# Designing a nanobody against a DUF177 domain protein

The target is a DUF177 domain-containing protein from Bacteria candidate phyla.

Target sequence: MKVDVSKLISKEVSATSEHGLDEEVAIPDRNSAQIQGKVLLTRLDQSILAKFDITASLNLNCDKCLESFREQLPLSFDREYSLVPSDDPEVLAVGDGELDTDLAIAQEVSISLPLQVVCKPDCKGLDPTTGENLNLTEA

Starting nanobody, numbered sequentially along the chain: QVQLAESGGGLVQPGGSLRLSCSASGGFDNSYYTGWYRQAPGKQRELVASISNGISGSTNYADSVKGRFTISRDNVEKRVYLEMNNLKPEDTAVYYCNALIDFEFYWGQGTQVTVSS

The predicted pose of the binder on its target:
């Protein structure tokens, strides 16, 4: 989401604004995530500090049984956005009075996913001989 | 609650030097931002200098103090300093530190700096 921060920039240090997030964000090497929550922006003298409280919902494939399932990730994190130009490509910056939340969210979702994704804690996986989903054979 | 305390103010002649210190009851390890502000009689409070623990650990100075004042942080002593050199009568003010700790701003009570012959 692009947030207009020109009014916040004109205010003194310590000023805040809160914005709702309800959007879809592309996640590298994954399906898009649906984002719901809020971001609190705090004006500093050369930056804006963003505190995110969001839930990311996305479709994943289970690494044990291969079934598609929907995962919800509650995420609470902060990111600093520079008001001063920087040559460092890893520095998030405000451009033309706009703060873009998408890259920060995509990065945090990517690092929050486990290396092995499972649909449920007690997933039985596949039969090593037949390849059948063992979760479906229980009454 | 965090408590901020300033020290090091006083009376000094033009051209003199002072070192202000700000302490926080829990230290500055959790501080994203610390700044020094000043307020002269009949004027609005203004930024003097700031230091952040952000991407670059950057410092910022008001134009009126660049080259004369230096902000620094000492995590061992749990203090933030403002070193003021070549002081001028227009630097006369109450100096306040502030800090953003756990997403809340705290202000000290202030310390008087008077630059006079």
């Amino acid at each position: 989401m692009k947030v207009d921060v020109s009014k916040l920039i004109s205010k003194e240090v310590s000023a805040t604004s809160e914005h709702g997030l309800d959007e879809e964000v592309a996640i590298p090497d994954r399906n898009s995530a649906q984002i719901q929550g809020k971001v609190l922006l705090t004006r500093l003298d050369q930056s804006i500090l963003a505190k995110f409280d969001i839930t990311a919902s996305l479709n994943l494939n289970c690494d044990k049984c291969l079934e598609s399932f929907r995962e919800q990730l509650p995420l609470s994190f902060d990111r600093e956005y520079s008001l001063v130009p920087s040559d460092d490509p890893e520095v998030l910056a405000v451009g033309d009075g706009e703060l873009d939340t998408d890259l920060a969210i995509a990065q945090e979702v990517s690092i929050s996913l486990p290396l092995q994704v499972v649909c449920k804690p007690d997933c039985k996986g596949l039969d090593p001989t037949t390849g059948e989903n063992l979760n479906l054979t229980e009454a | 609650q965090v408590q901020l305390a300033e020290s090091g103010g006083g009376l000094v002649q033009p051209g003199g030097s002072l070192r202000l210190s700000c302490s926080a009851s829990g230290g500055f390890d959790n501080s994203y931002y610390t700044g020094w502000y000043r307020q002269a009689p009949g004027k609005q409070r203004e930024l003097v200098a700031s230091i952040s623990n952000g991407i670059s650990g950057s410092t910022n100075y008001a134009d009126s103090v660049k080259g004369r004042f230096t902000i620094s942080r000492d995590n061992v002593e749990k203090r933030v300093y403002l070193e003021m050199n070549n002081l001028k009568p227009e630097d006369t003010a109450v100096y306040y530190c502030n800090a953003l700790i756990d997403f809340e701003f705290y202000w000290g009570q202030g310390t008087q700096v008077t630059v006079s012959s």

All structures and binding changes here come from a model's predictions for each variant, and none is measured.

## Trial 1

With Ile55→Tyr in CDR2, the binder is predicted to bind better than the starting design. Ile55 makes a backbone hydrogen bond to the target's Glu80 and rests against its Val91. Tyrosine keeps both, packs on Glu80 as well, and adds hydrogen bonds to the target's backbone at Glu80 and Leu92. A side chain that can both pack and hydrogen-bond seems to suit this partly polar patch. The variant becomes the template, the best design so far and the basis for further mutations.

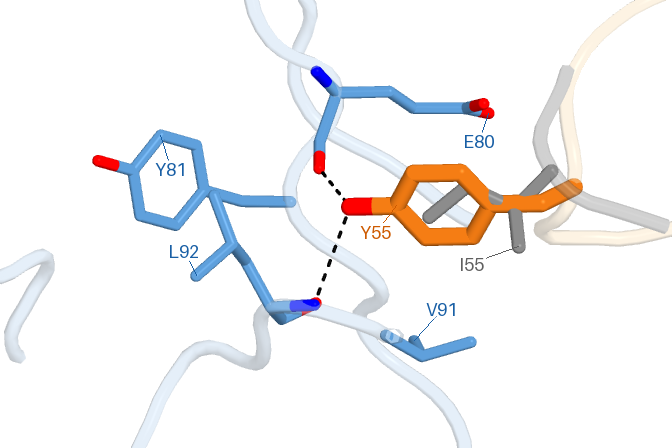
Ile55→Tyr beside the target's Glu80, Val91 and Leu92, with the old side chain gray, the new one orange and target residues blue. Here and below, any dashes link polar atoms that lie close in one sampled model; the discussion ignores those that don't recur across predictions.

## Trial 2

Benchmarked against the template, Phe103→Val + Phe105→Leu ranks far lower for predicted binding. In the template's CDR3, Phe103 lies against the target's Leu49, Lys51 and Asp78, while Phe105 covers its Val13, Ser14, Thr42 and Leu44. The variant cannot be placed reliably on the target. Both replacements are hydrophobic, so the loss may reflect the size and flat shape of the rings.

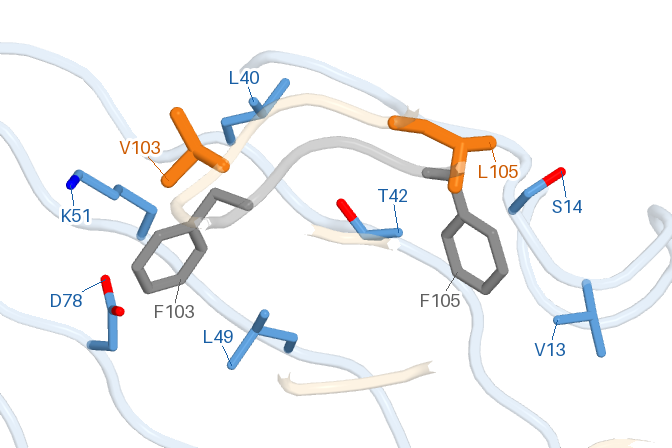
Phe103→Val + Phe105→Leu near the target's Val13, Thr42, Leu49 and Lys51.

## Trial 3

All told, the Phe105→Tyr variant is expected to bind far more weakly than the template. A single added hydroxyl leaves the model unsure how the proteins meet. I infer that the ring fits closely against the target's Val13 and Leu44, where a hydroxyl would either be crowded or be buried without a partner.

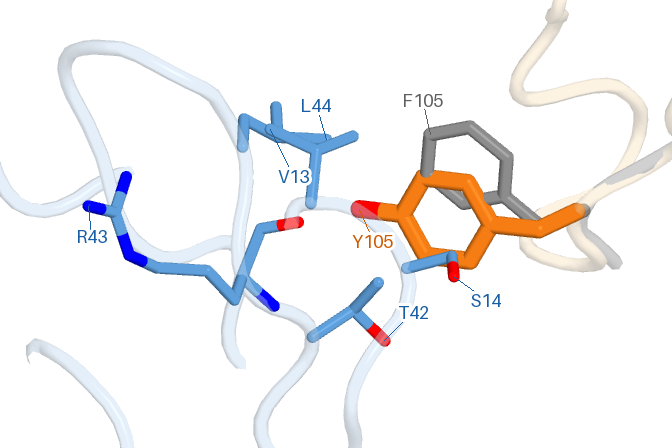
Phe105→Tyr overlaid on the earlier pose, near the target's Val13, Ser14, Thr42 and Leu44.

## Trial 4

With Ser50→His + Tyr55→Lys + Phe103→Asn + Phe105→His in place, predicted binding is much worse, and no dependable complex emerges. The mutations remove the CDR2 serine that hydrogen-bonds to the target's Asp45, replace the tyrosine at its Glu80, and make both CDR3 ring positions polar. Any of these could contribute.

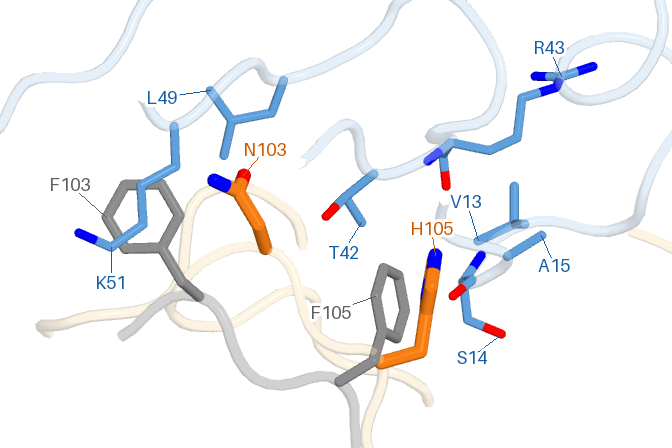
Phe103→Asn + Phe105→His overlaid on the earlier pose, near the target's Val13, Thr42, Leu49 and Lys51.

## Trial 5

Against the template, Tyr32→Trp + Tyr55→Thr + Ser56→Asn + Phe105→Leu ranks far lower for predicted binding. The template's Tyr32, in CDR1, leans on the target's Leu49 and Glu80, while its Ser56 has no lasting contact. The variant's placement is uncertain. Losing the rings at binder positions 55 and 105 could cost packing, and tryptophan could be too bulky, but these effects cannot be separated.

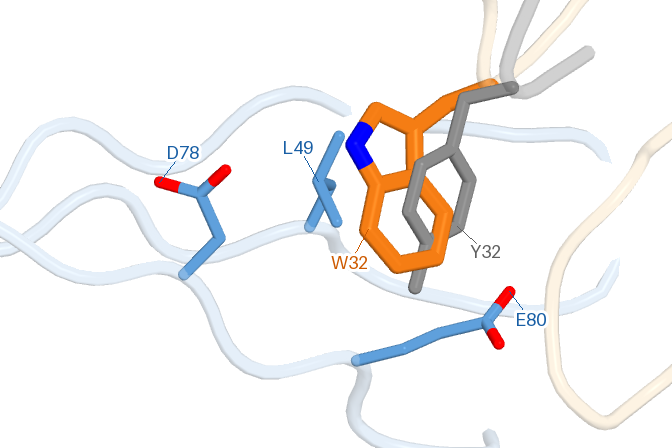
Tyr32→Trp near the target's Leu49, Asp78 and Glu80.

## Trial 6

The Ser50→Gln variant is predicted to bind far more weakly, with no reliable binding arrangement. The target's Asp45 is closely surrounded in the template, hydrogen-bonding with the binder's Tyr33, Ser50 and Asn60 and packing against its Leu47. Glutamine can donate hydrogen bonds too, but is probably too long for the place the serine hydroxyl occupies.

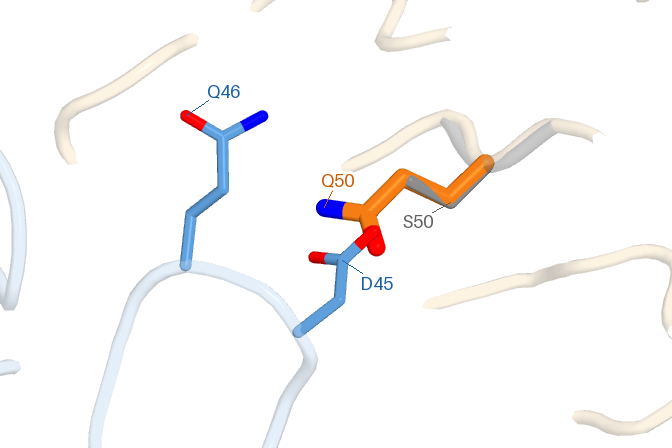
Ser50→Gln overlaid on the earlier pose, beside the target's Asp45 and Gln46.

## Trial 7

With Ser31→Leu + Asn53→Phe + Gly54→Arg + Tyr55→Arg, the binder is expected to bind better. Where Gly54 only grazes the target's Glu80, Arg54 packs against it and forms a salt bridge with the target's Asp78. Arg55 trades the tyrosine's hydrogen bonds and packing for a salt bridge to Glu80. The binder's Ser52 also gains a hydrogen bond to Glu80, while its Phe105 loses touch with the target's Thr42.

Binder positions 31 and 53 make no steady contact before or after. Positive charge facing the acidic strand is therefore the likeliest explanation, though no mutation is tested alone. All four enter the template.

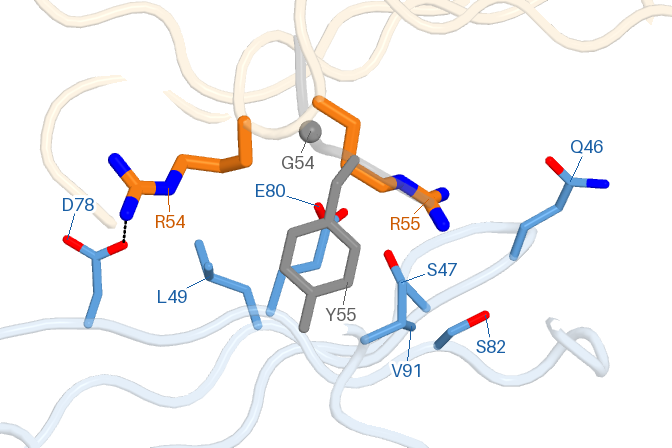
Gly54→Arg + Tyr55→Arg near the target's Asp78, Glu80 and Val91.

## Trial 8

Benchmarked against this template, Tyr33→Trp + Ser50→Gly + Arg55→Lys + Phe103→Leu ranks far lower for predicted binding. The model finds no convincing placement. The binder's Tyr33 normally packs on the target's Leu44 and Asp45 and, like Ser50, hydrogen-bonds to Asp45. Lysine preserves the charge at position 55, so the missing hydroxyls and the lost CDR3 ring are my stronger suspects.

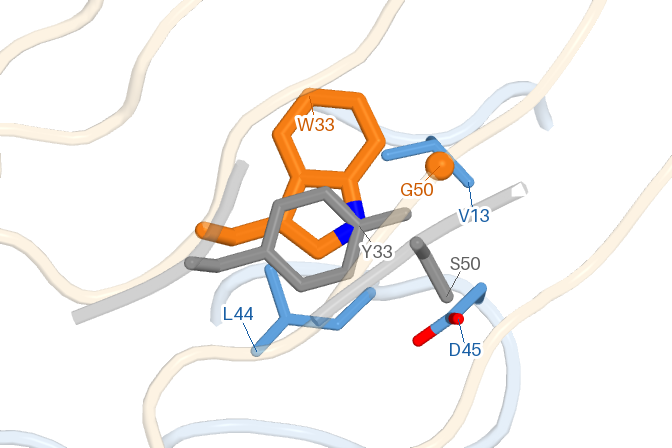
Tyr33→Trp + Ser50→Gly near the target's Val13, Leu44 and Asp45.

## Trial 9

All told, Ser50→Gly + Arg55→Ser is predicted to weaken binding greatly. Gly50 hardly reaches the target's Asp45, and Ser55 only brushes its Glu80, so the hydrogen bond and salt bridge at those sites disappear. The binder's Asn60 also lets go of Asp45, and its framework Arg45 loses a salt bridge to the target's Glu12. Phe105 regains the target's Thr42, which apparently does little to offset the lost polar contacts.

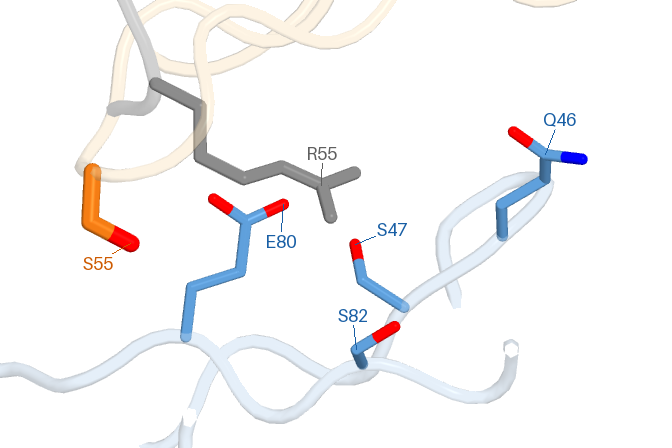
Arg55→Ser near the target's Gln46, Ser47, Glu80 and Ser82.

## Trial 10

With Tyr32→Val + Arg54→Thr + Leu100→Val + Phe103→His in place, the binder is predicted to bind much worse. Val32 still meets the target's Leu49. Thr54 packs on and hydrogen-bonds to the target's Glu80, but the salt bridge to Asp78 is gone, as is the one from the binder's Arg45 to the target's Glu12.

In CDR3, Val100 gives up leucine's contact with the target's Thr42 and only skims Leu44 and Leu49. His103 stays against the target's Lys51 and hydrogen-bonds to Asp78, but leaves Leu49. The new hydrogen bonds seem a poor exchange for charge pairing and hydrophobic cover.

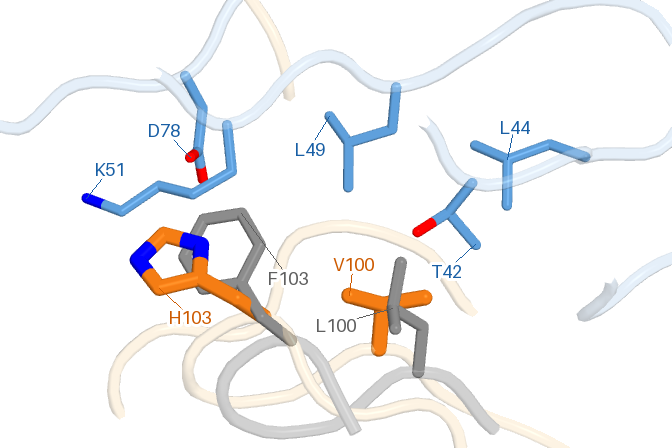
Leu100→Val + Phe103→His near the target's Thr42, Leu49, Lys51 and Asp78.

## Trial 11

Compared with the template, Tyr33→Leu + Ser52→His + Phe103→Asp + Phe105→Asn ranks far lower for predicted binding, and its position on the target is unresolved. The binder loses hydroxyls that serve the target's Asp45 and Glu80, along with both CDR3 rings. Its new aspartate might also be repelled by the target's Asp78.

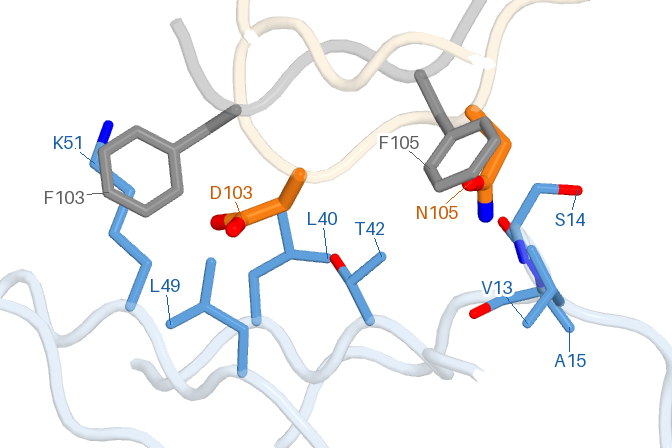
Phe103→Asp + Phe105→Asn overlaid on the earlier pose, near the target's Val13, Thr42, Leu49 and Lys51.

## Trial 12

The Asn30→Ser variant is expected to bind more weakly than the template. Neither side chain at this CDR1 position touches the target consistently. Elsewhere, the binder's Arg54 stops packing on the target's Glu80, and its Phe105 picks up the target's Thr42. A change in loop shape is possible, but the contacts offer no clear explanation.

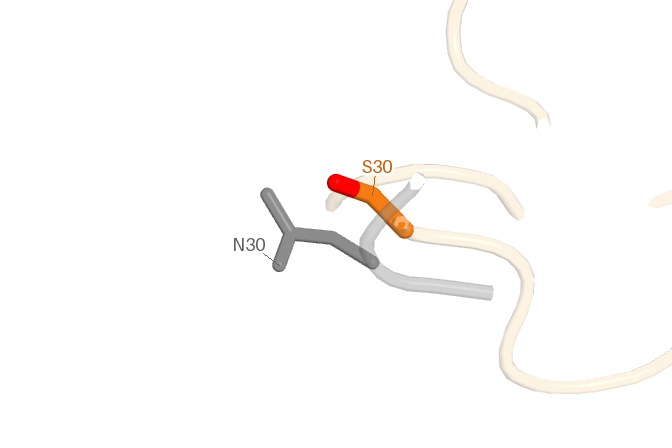
Asn30→Ser, with no target residue close enough to be drawn.

## Trial 13

With Tyr32→Leu + Asn98→Ser, the binder is predicted to bind better. Leu32 packs on the target's Leu49 just as tyrosine does, so an aromatic ring appears unnecessary here. At the base of CDR3, Asn98 lightly touches the target's Val13, whereas Ser98 makes no steady contact. The salt bridge from the binder's Arg45 to the target's Glu12 is lost, so it seems dispensable. These contacts do not explain the gain, and neither mutation can take the credit alone. Both join the template.

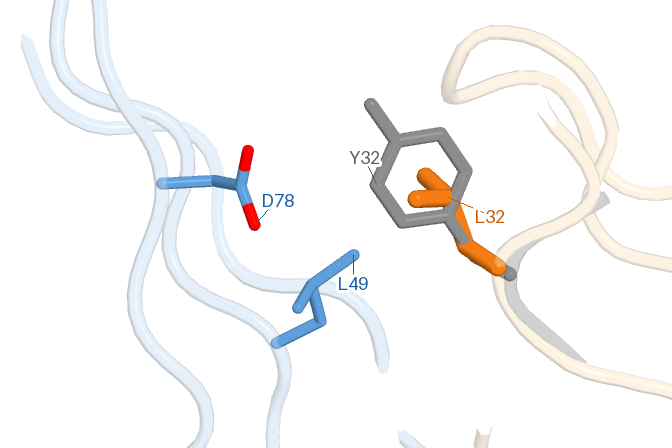
Tyr32→Leu near the target's Leu49 and Asp78.

## Trial 14

Benchmarked against the updated template, Arg55→His + Phe105→Gln ranks far lower for predicted binding, with no trustworthy model of the complex. The template's Arg55 now simply packs on the target's Glu80, and histidine is shorter and mostly uncharged. Glutamine puts a polar amide where Phe105 covers the target's Val13 and Leu44, which may be enough by itself, given trial 3.

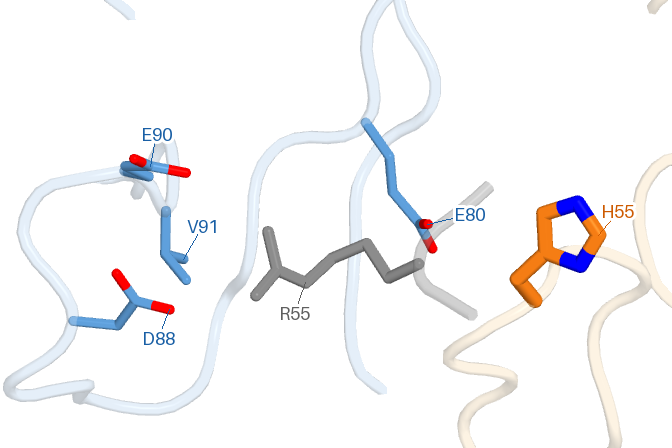
Arg55→His overlaid on the earlier pose, near the target's Glu80, Glu90 and Val91.

## Trial 15

All told, the Leu100→Ile variant is predicted to bind more weakly. Leucine packs on the target's Thr42 and Leu49, whereas isoleucine meets Leu44 and Leu49. The binder's Leu32 and Phe103 both lose their hold on Leu49. Since the two isomers are the same size, I suspect that branching nearer the backbone disturbs the surrounding hydrophobic cluster.

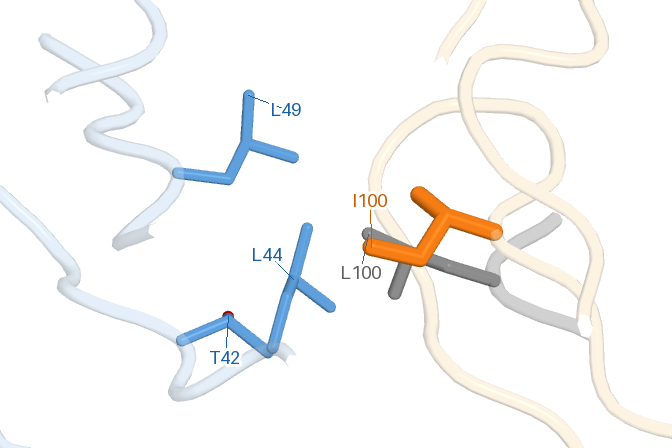
Leu100→Ile among the target's Thr42, Leu44 and Leu49.

## Trial 16

With Ser50→Ala + Arg54→Gln + Leu100→Phe + Phe103→Leu in place, predicted binding is much worse, and the model cannot settle on a pose. Alanine cannot supply serine's hydrogen bond to the target's Asp45, nor glutamine the salt bridge to its Asp78. Swapping the CDR3 leucine and phenylalanine preserves composition but probably alters the fit over the target's Leu49.

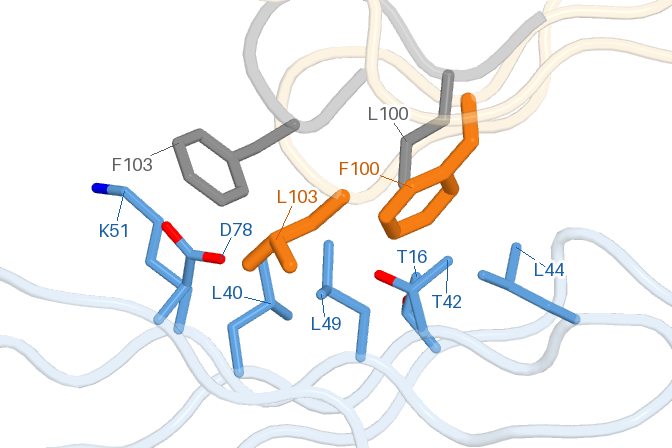
Leu100→Phe + Phe103→Leu overlaid on the earlier pose, near the target's Thr42, Leu49, Lys51 and Asp78.

## Trial 17

Against the template, Leu32→Gly + Ser50→Ala + Leu100→Ile + Phe103→Ile ranks far lower for predicted binding. The side chains that enclose the target's Leu49 are removed or reshaped, and a hydroxyl facing its Asp45 is lost. Disturbing both sites may be why no credible complex appears.

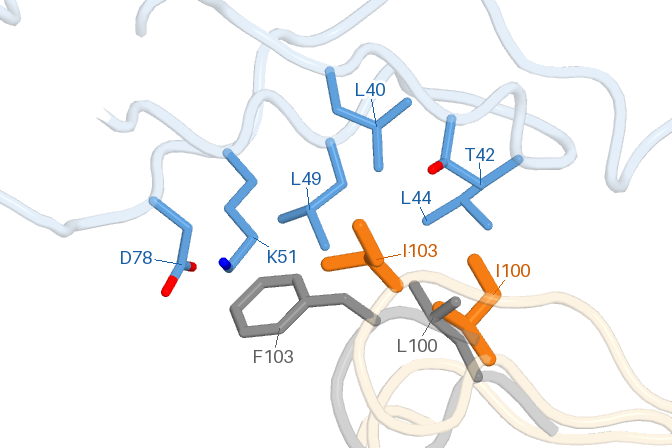
Leu100→Ile + Phe103→Ile overlaid on the earlier pose, near the target's Thr42, Leu44, Leu49 and Lys51.

## Trial 18

The Tyr33→Val + Phe103→Gln variant is expected to bind far more weakly, and its binding mode is uncertain. Valine lacks the tyrosine's reach and its hydroxyl for the target's Asp45. Glutamine offers little hydrophobic surface to the target's Leu49. Either loss could matter.

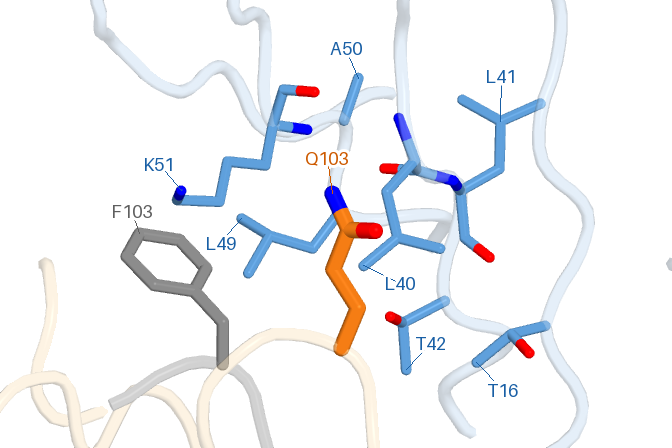
Tyr33→Val's partner mutation Phe103→Gln, overlaid on the earlier pose near the target's Thr42, Leu49 and Lys51.

## The final design

The best design comes from trial 13 and carries Ser31→Leu + Tyr32→Leu + Asn53→Phe + Gly54→Arg + Ile55→Arg + Asn98→Ser. It is predicted to bind far better than the starting nanobody, through a confidently modelled interface.

Final sequence: QVQLAESGGGLVQPGGSLRLSCSASGGFDNLLYTGWYRQAPGKQRELVASISFRRSGSTNYADSVKGRFTISRDNVEKRVYLEMNNLKPEDTAVYYCSALIDFEFYWGQGTQVTVSS

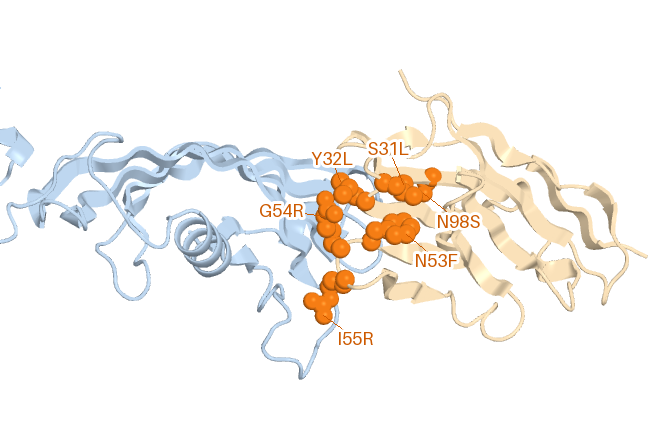
The final complex, with the target pale blue, the binder pale orange and side chains that differ from the start as orange spheres.

## What this target wants from a binder

The predictions favor closely fitted hydrophobic side chains over the target's Val13, Leu44 and Leu49. In the binder, that means phenylalanine at 103 and 105 and leucine at 32 and 100, supported by framework Tyr37. The evidence is most direct for Phe105 and Leu100, where even tyrosine and isoleucine, respectively, lower predicted binding. Every variant replacing Phe103 fares much worse, though always with other mutations present.

At the target's Asp45, they favor hydrogen-bond donors of the existing lengths: the binder's Tyr33, Ser50 and Asn60, with Leu47 packed alongside. At the target's Asp78 and Glu80, they favor long, positive side chains in CDR2, with Arg54 making the salt bridge, Arg55 packing and Ser52 hydrogen-bonding. Tyrosine also serves at binder position 55.

The changes to avoid, by these predictions, are shrinking the CDR3 rings or making them polar, lengthening Ser50, and stripping the donors and charges that face the target's acidic residues.